Nanobody mutations against a Rhodospirillales anti-sigma factor antagonist

The site on this anti-sigma factor antagonist from Rhodospirillales posed a mixed chemical problem. A largely helical surface placed aliphatic side chains, a tyrosine and a glycine beside acidic and basic residues, so a binder had to cover nonpolar ground without stranding a charge. The structures and binding effects described here may be plausible, but all were computed and none was measured.

Target sequence: MEKRGIQYRLADDGDHLTVALEGRLDFAAERQFQELLADLVVSRKRRVTFDLSGLSHIDSVGLGLLYIAREDLGKVNIALALLRPRETVLRMLELTETTKIFAITR

Starting nanobody: DVQLQASGGGSVQAGGSLRLSCVASQNIDENSVVGWYRQVPGSQRERVALILELFTYYAGSVEGRFTISRDNAKNSIYLQMNNLKPEDSAVYYCRAYVSTFYWGQGTQVTVSS

A model of the two together, with the target as the first chain:
């Protein structure tokens, strides 16, 4: 199986949906992430969490995608949180002050 | 606090061009999310374009016609709008995140057929 872009798994807990992201959140992931986001927007959840613990890489494209997800989910009253960014992903979020935009649990 | 001053709006015939400018009172570094939004009375504010370092986003209705850019030395954000259509008429707002979100006061763009 060729690994391109991003993979994800869903854990549905009633009003809360957890999306475990794996791989790289960069330019190659853009199409897949936007398709996922379209599904999340119509999910009728109250909260969505992106579990970043399996994410090995994020760049400015990935940060932009997270920002768009926050805006789009917010428009339909779905709260977005980020969970367990690690290593280089955590450093990128901290250096870009993205930790001030998102609810992040370590 | 950061203040954002938007300018460059005006009236233009369909097919014309305008360049919007937004000047920030403080430095906006490359890691800041900056963008342009527009609003027609009675509607929600629509995201038109974003820029964050290497990432750019455009709403589908403006892709290929609008270009967002920034000049960090001048603390400025631009929106080049080409091939304007009447449906592009709106108040255009710039937005920046610098520790919190800031909005400009808006600049009116009117496109006549």
């Amino acid at each position: 199986m060729e690994k391109r872009g991003i993979q994800y798994r869903l854990a549905d807990d009633g009003d809360h949906l957890t999306v475990a992201l794996e791989g790289r959140l960069d330019f190659a992931a853009e199409r897949q992430f936007q398709e996922l986001l379209a599904d999340l927007v119509v999910s009728r959840k109250r909260r969505v969490t992106f579990d970043l613990s399996g994410l090995s890489h994020i760049d400015s494209v990935g940060l932009g995608l997270l920002y768009i997800a926050r805006e789009d989910l917010g428009k339909v009253n779905i709260a977005l949180a980020l969970l367990r960014p690690r290593e280089t992903v955590l450093r990128m979020l901290e250096l870009t002050e993205t930790t001030k935009i998102f609810a992040i649990t370590r | 606090d950061v203040q954002l001053q938007a300018s460059g709006g005006g009236s233009v015939q369909a097919g014309g061009s305008l360049r919007l400018s937004c000047v920030a009172s403080q430095n906006i570094d490359e890691n800041s999310v900056v963008g342009w939004y527009r609003q027609v009375p009675g509607s929600q504010r629509e995201r038109v374009a974003l820029i964050l370092e290497l990432f750019t986003y455009y709403a589908g209705s403006v892709e290929g016609r609008f270009t967002i850019s920034r000049d960090n030395a001048k603390n400025s954000i631009y929106l080049q709008m080409n091939n304007l259509k009447p449906e592009d008429s709106a108040v255009y707002y710039c937005r920046a995140y610098v520790s919190t979100f800031y909005w400009g006061q808006g600049t009116q763009v009117t496109v006549s057929s």

Numbering runs sequentially along each chain and follows no antibody scheme. At the start, the binder's CDR2 lay along target residues Ser60 to Ile68, its CDR3 reached Tyr67 and Ile101, and its arginines met Glu71 and Asp72. Each variant was compared with the template, the best design up to that point.

1. L50F ranked lower than the template. The binder's Leu50, in CDR2, had rested against the target's Tyr67 and Ile68, whereas the phenylalanine variant could not be placed reliably. A rigid ring may have fitted this spot less well than a branched chain.

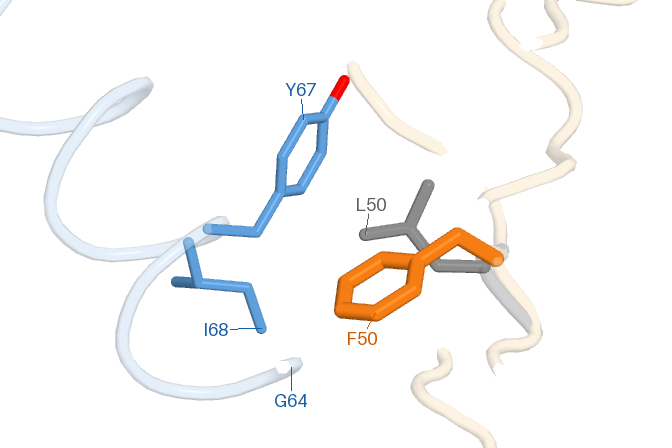
L50F laid onto the earlier pose near Gly64, Tyr67 and Ile68, with the old side chain gray, the new one orange and target residues blue. Dashes in these pictures mark polar contacts in a single prediction; the discussion ignores those that don't recur across predictions.

2. L50W also underperformed in silico. Tryptophan put a still larger ring where leucine had met the target's Tyr67 and Ile68, and the binding mode was again uncertain. Together, the two variants suggested limited room at position 50.

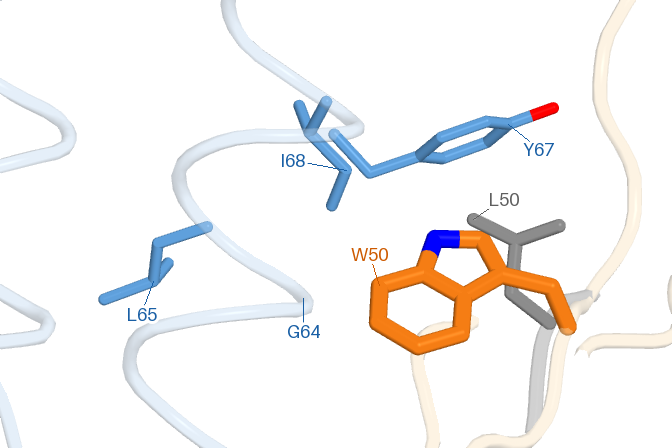
L50W laid onto the earlier pose, with target Gly64, Leu65, Tyr67 and Ile68.

3. With Y57N, the nanobody was expected to be a weaker binder. Its CDR2 residue Tyr57 had leaned on the target's Ile68. No dependable pose emerged with asparagine, whose short, polar side chain probably offered little cover for isoleucine.

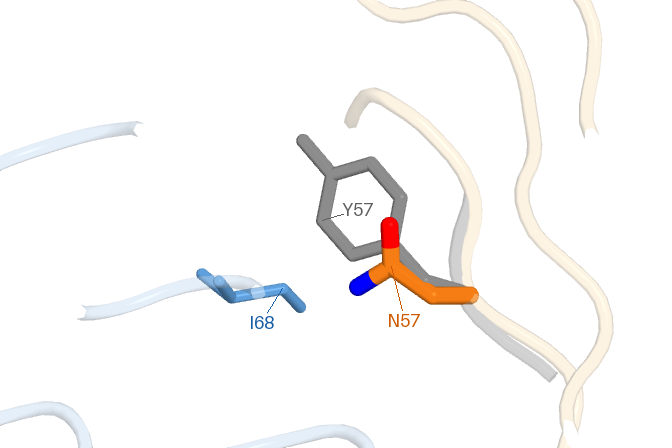
Y57N laid onto the earlier pose beside target Ile68.

4. L52V outperformed the template in silico and replaced it. In CDR2, Leu52 had touched only the target's Leu63, while valine also reached Gly64 and Tyr67. The binder's Glu53 gained contact with target Thr96, and its Phe55 with Ser60. The shorter side chain may have let the loop settle closer to the helix.

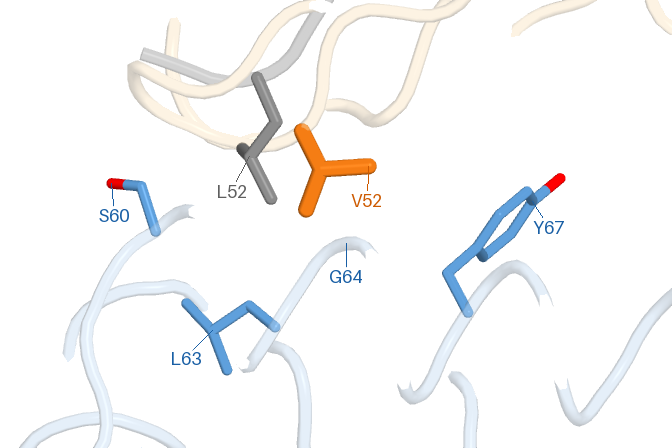
L52V with target Ser60, Leu63, Gly64 and Tyr67.

5. Y57H ranked below the new template. Histidine kept a ring where tyrosine had met the target's Ile68, but a smaller, more polar one, and the pose was unresolved. In this background it seemed an inadequate substitute.

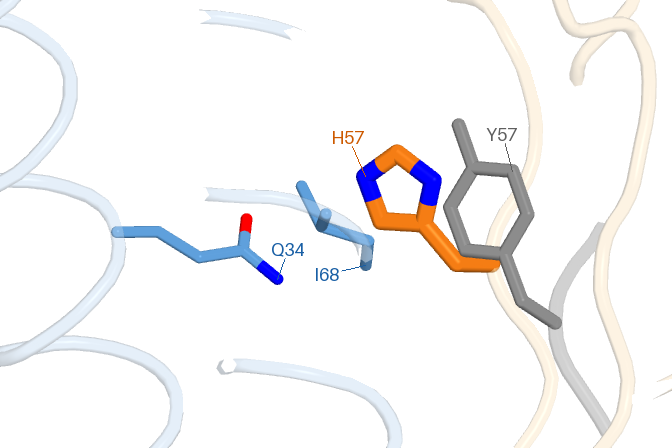
Y57H near target Gln34 and Ile68.

6. F55E was expected to be a far weaker binder. The CDR2 residue Phe55 had covered the target's Ser60, Val61 and Gly64, and the variant had no trustworthy placement. Glycine leaves a flat patch on a helix that suits a ring, whereas a carboxylate there would probably shed water without finding a countercharge.

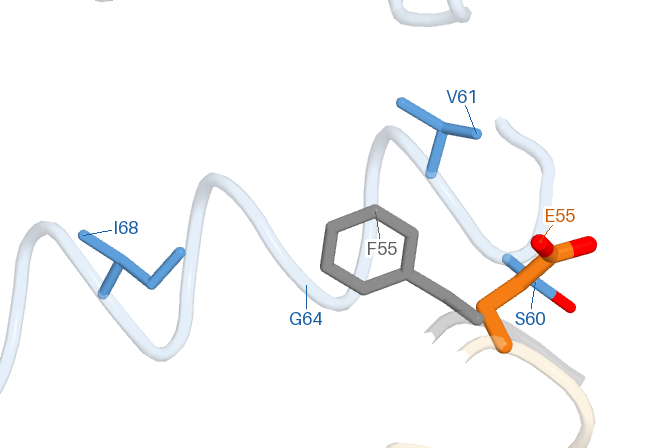
F55E laid onto the earlier pose, with target Ser60, Val61, Gly64 and Ile68.

7. F55Y likewise ranked far lower. It added only a hydroxyl to the ring that had lain over the target's Ser60, Val61 and Gly64, yet the pose became uncertain. The patch appeared intolerant of extra polarity, extra length or both.

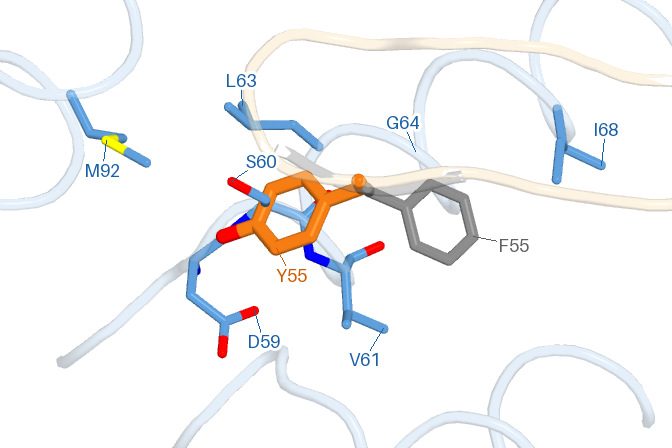
F55Y laid onto the earlier pose among target Asp59, Ser60, Val61, Leu63, Gly64, Ile68 and Met92.

8. D29M ranked about level with the template and was not kept. Asp29, in CDR1, had sat near the target's similarly charged Glu97, and methionine made no lasting contact. Any repulsion it removed was probably minor.

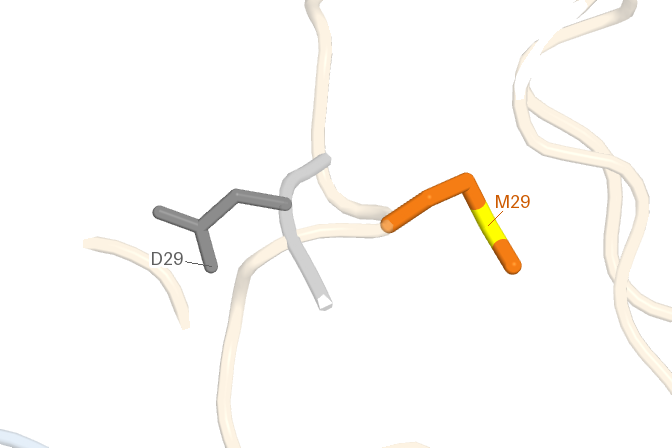
D29M, with the old binder laid onto the new pose and no target residue close enough to draw.

9. Y97V underperformed by a wide margin in silico. The binder's Tyr97, in CDR3, had hydrogen-bonded to the backbone of target Lys100 and pressed against Ile101. Valine has neither the hydroxyl nor the reach, which may explain why its variant found no convincing pose.

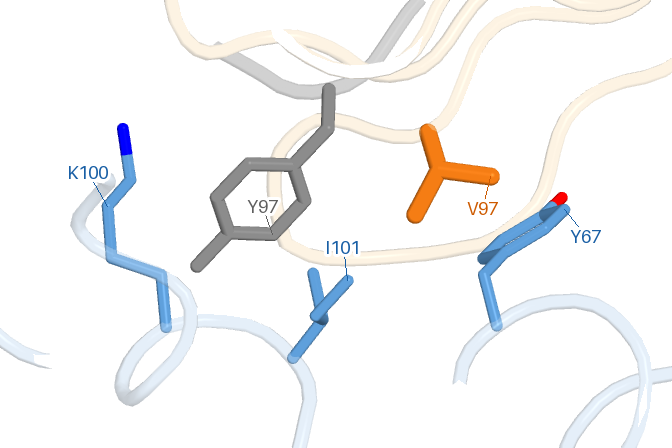
Y97V with target Tyr67, Lys100 and Ile101.

10. E53G was expected to make a much weaker binder. Glu53, in CDR2, had lain against the target's Thr96 without a salt bridge, and the glycine variant's position was unclear. Removing the side chain may have both cost that contact and loosened the loop.

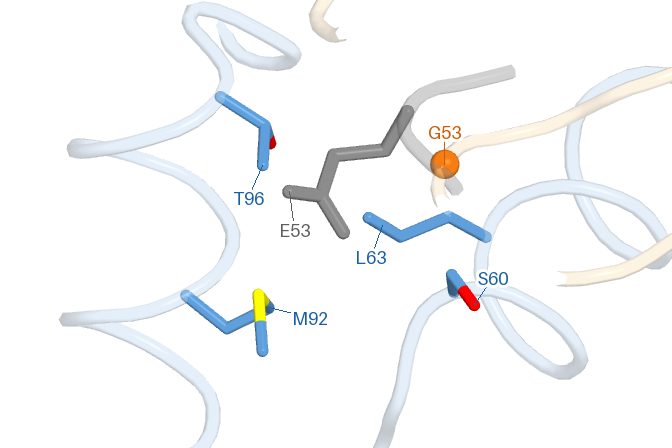
E53G with target Ser60, Leu63, Met92 and Thr96.

11. E53T, Y57L and F101A together ranked far lower. The binder's Glu53 had met target Thr96, its Tyr57 had met Ile68, and its CDR3 residue Phe101 had met Tyr67 and Ile101. All were replaced by smaller side chains and no reliable pose remained, but the loss could not be assigned to any one mutation.

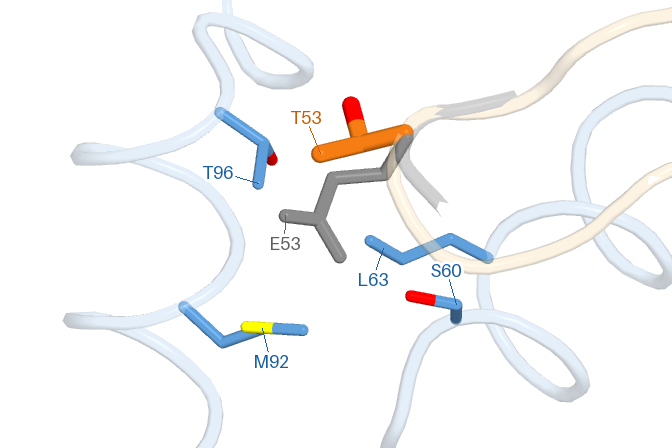
E53T, from the triple variant, laid onto the earlier pose near target Ser60, Leu63, Met92 and Thr96.

12. V33I ranked higher and became the template. This CDR1 position touched the target's Tyr67 both before and after, so no new partner explained the gain. Isoleucine's extra carbon may simply have filled the space beside the ring more fully.

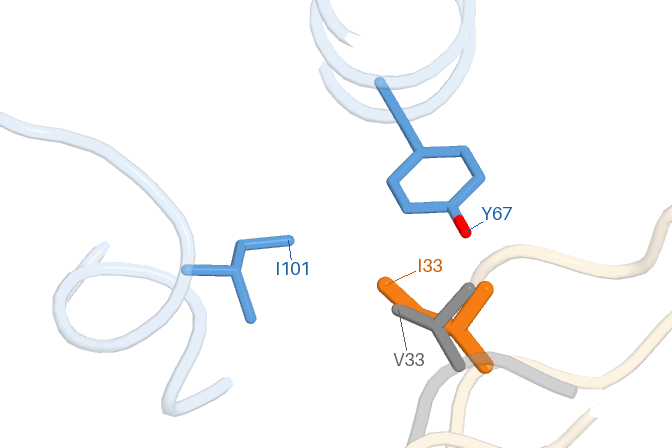
V33I with target Tyr67 and Ile101.

13. The combination of I33Y, F55L and R95K underperformed heavily in silico, and its pose was uncertain. In the template, Ile33 had touched target Tyr67, and Phe55 had spanned Ser60, Val61, Gly64 and Ile68. The CDR3 residue Arg95 had hydrogen-bonded to Tyr67 and formed a salt bridge with Glu71. Added bulk, a lost ring and lysine's fewer hydrogen-bond donors were all possible causes.

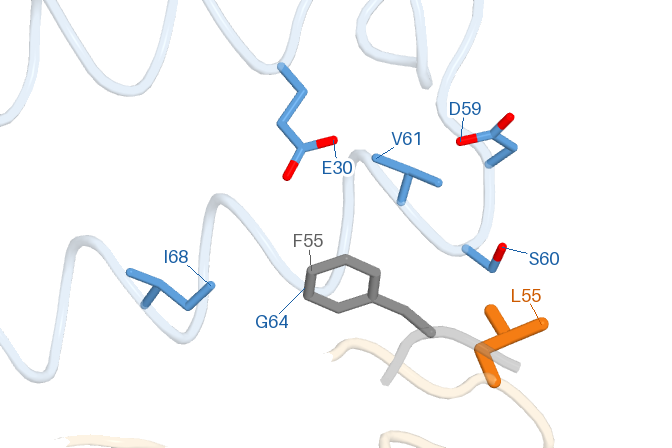
F55L, from the triple variant, with target Glu30, Asp59, Ser60, Val61, Gly64 and Ile68.

14. Y57H, now on the template carrying Ile33, ranked far lower. Once more, exchanging the tyrosine that lay on the target's Ile68 left the binder without a well-defined position. The mutation in CDR1 had not made histidine acceptable.

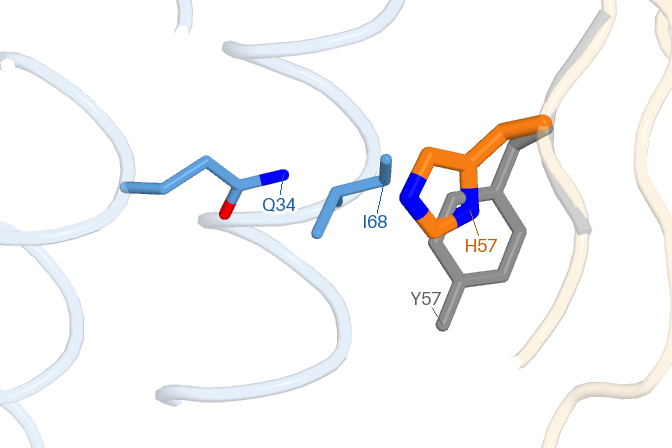
Y57H laid onto the earlier pose near target Gln34 and Ile68.

15. N31M, L54I and Y57H together were expected to give a stronger binder, and all were carried forward. His57 kept tyrosine's contact with target Ile68. In CDR1, Met31 gave up asparagine's contact with Thr96, while in CDR2, Ile54 only grazed Ser60, to which Leu54 had made a backbone hydrogen bond. The binder's framework Tyr37 gained a hydrogen bond to Tyr67, its Tyr97 gained one to the backbone of target Glu97, and its Phe101 lost contact with Arg70. A small shift of the whole interface may have accommodated histidine, which had ranked lower alone, but no single mutation could take the credit.

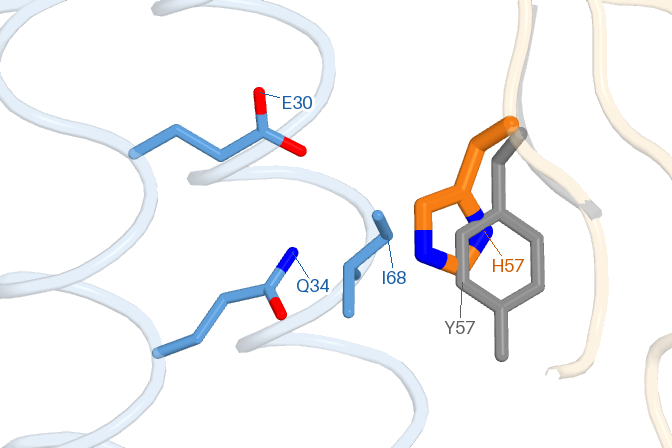
Y57H, from the triple variant, with target Glu30, Gln34 and Ile68.

16. F101Y ranked far below that template. Both rings at this CDR3 position contacted the target's Tyr67 and Ile101, and the binder's Arg95 no longer sat near the like charge of target Arg70. The contacts did not explain the drop, though a hydroxyl may be costly in such nonpolar surroundings.

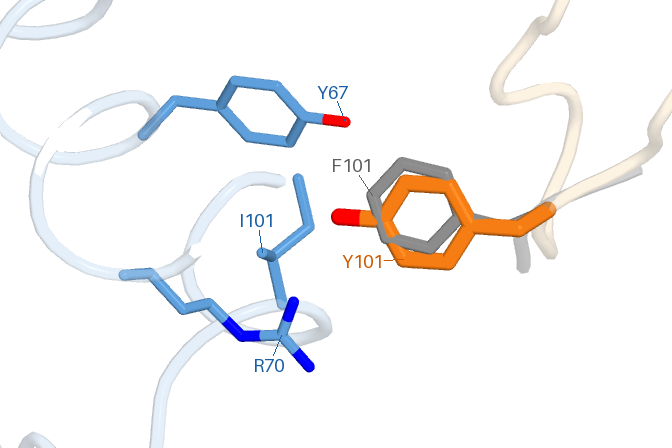
F101Y with target Tyr67, Arg70 and Ile101.

17. I54P underperformed sharply in silico. Proline, like isoleucine, only brushed the target's Ser60. The binder's Val52 gained contact with Ser60, but its Glu53 lost Thr96, suggesting that proline's constrained backbone had reshaped CDR2 unfavorably.

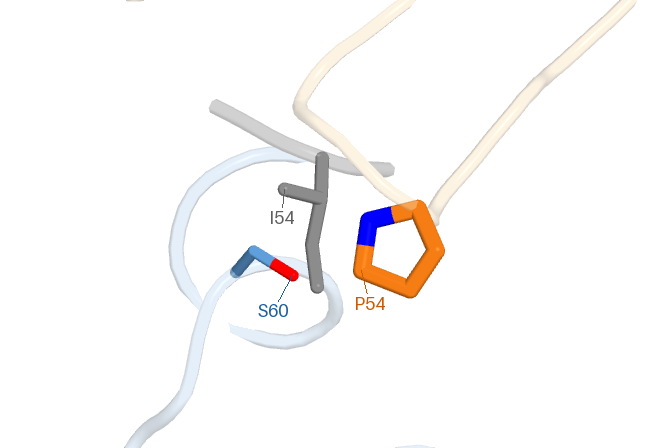
I54P beside target Ser60.

The best design was variant 15, which carried N31M, V33I, L52V, L54I and Y57H. It ranked far higher than the starting nanobody, and its interface was predicted with moderate confidence.

Final nanobody: DVQLQASGGGSVQAGGSLRLSCVASQNIDEMSIVGWYRQVPGSQRERVALIVEIFTHYAGSVEGRFTISRDNAKNSIYLQMNNLKPEDSAVYYCRAYVSTFYWGQGTQVTVSS

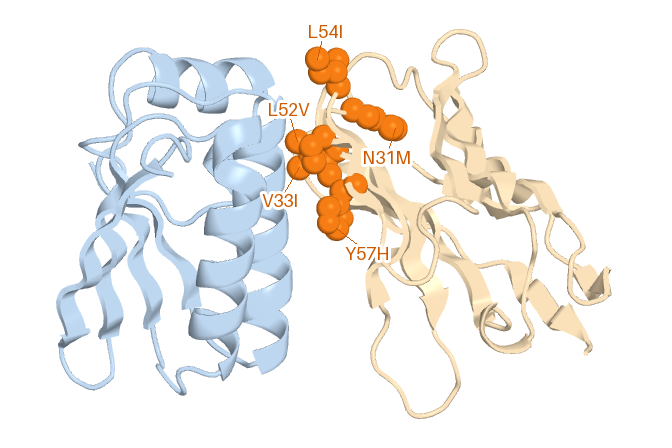
The final complex, with the target pale blue, the binder pale orange and side chains that differ from the start as orange spheres.

The predictions favored close-fitting nonpolar cover of the target's helix from Ser60 to Ile68: isoleucine at binder position 33 and leucine at 50 against Tyr67, valine at 52 over Leu63 and Gly64, and phenylalanine at 55 over Ser60, Val61 and Gly64. The target's Ile101 was served by the binder's Tyr97 and Phe101, and its Thr96 by Glu53. Ile68 took tyrosine at binder position 57, or histidine when accompanied by Met31 and Ile54. At the acidic edge, the binder's Arg47 paired with Glu71 and Asp72, while its Tyr37 and Arg95 each linked Tyr67 and Glu71, although these polar residues were never mutated alone. The predictions disfavored aromatic rings at binder position 50, a charge at 55, a hydroxyl on either phenylalanine, glycine at 53, proline at 54 and valine at 97.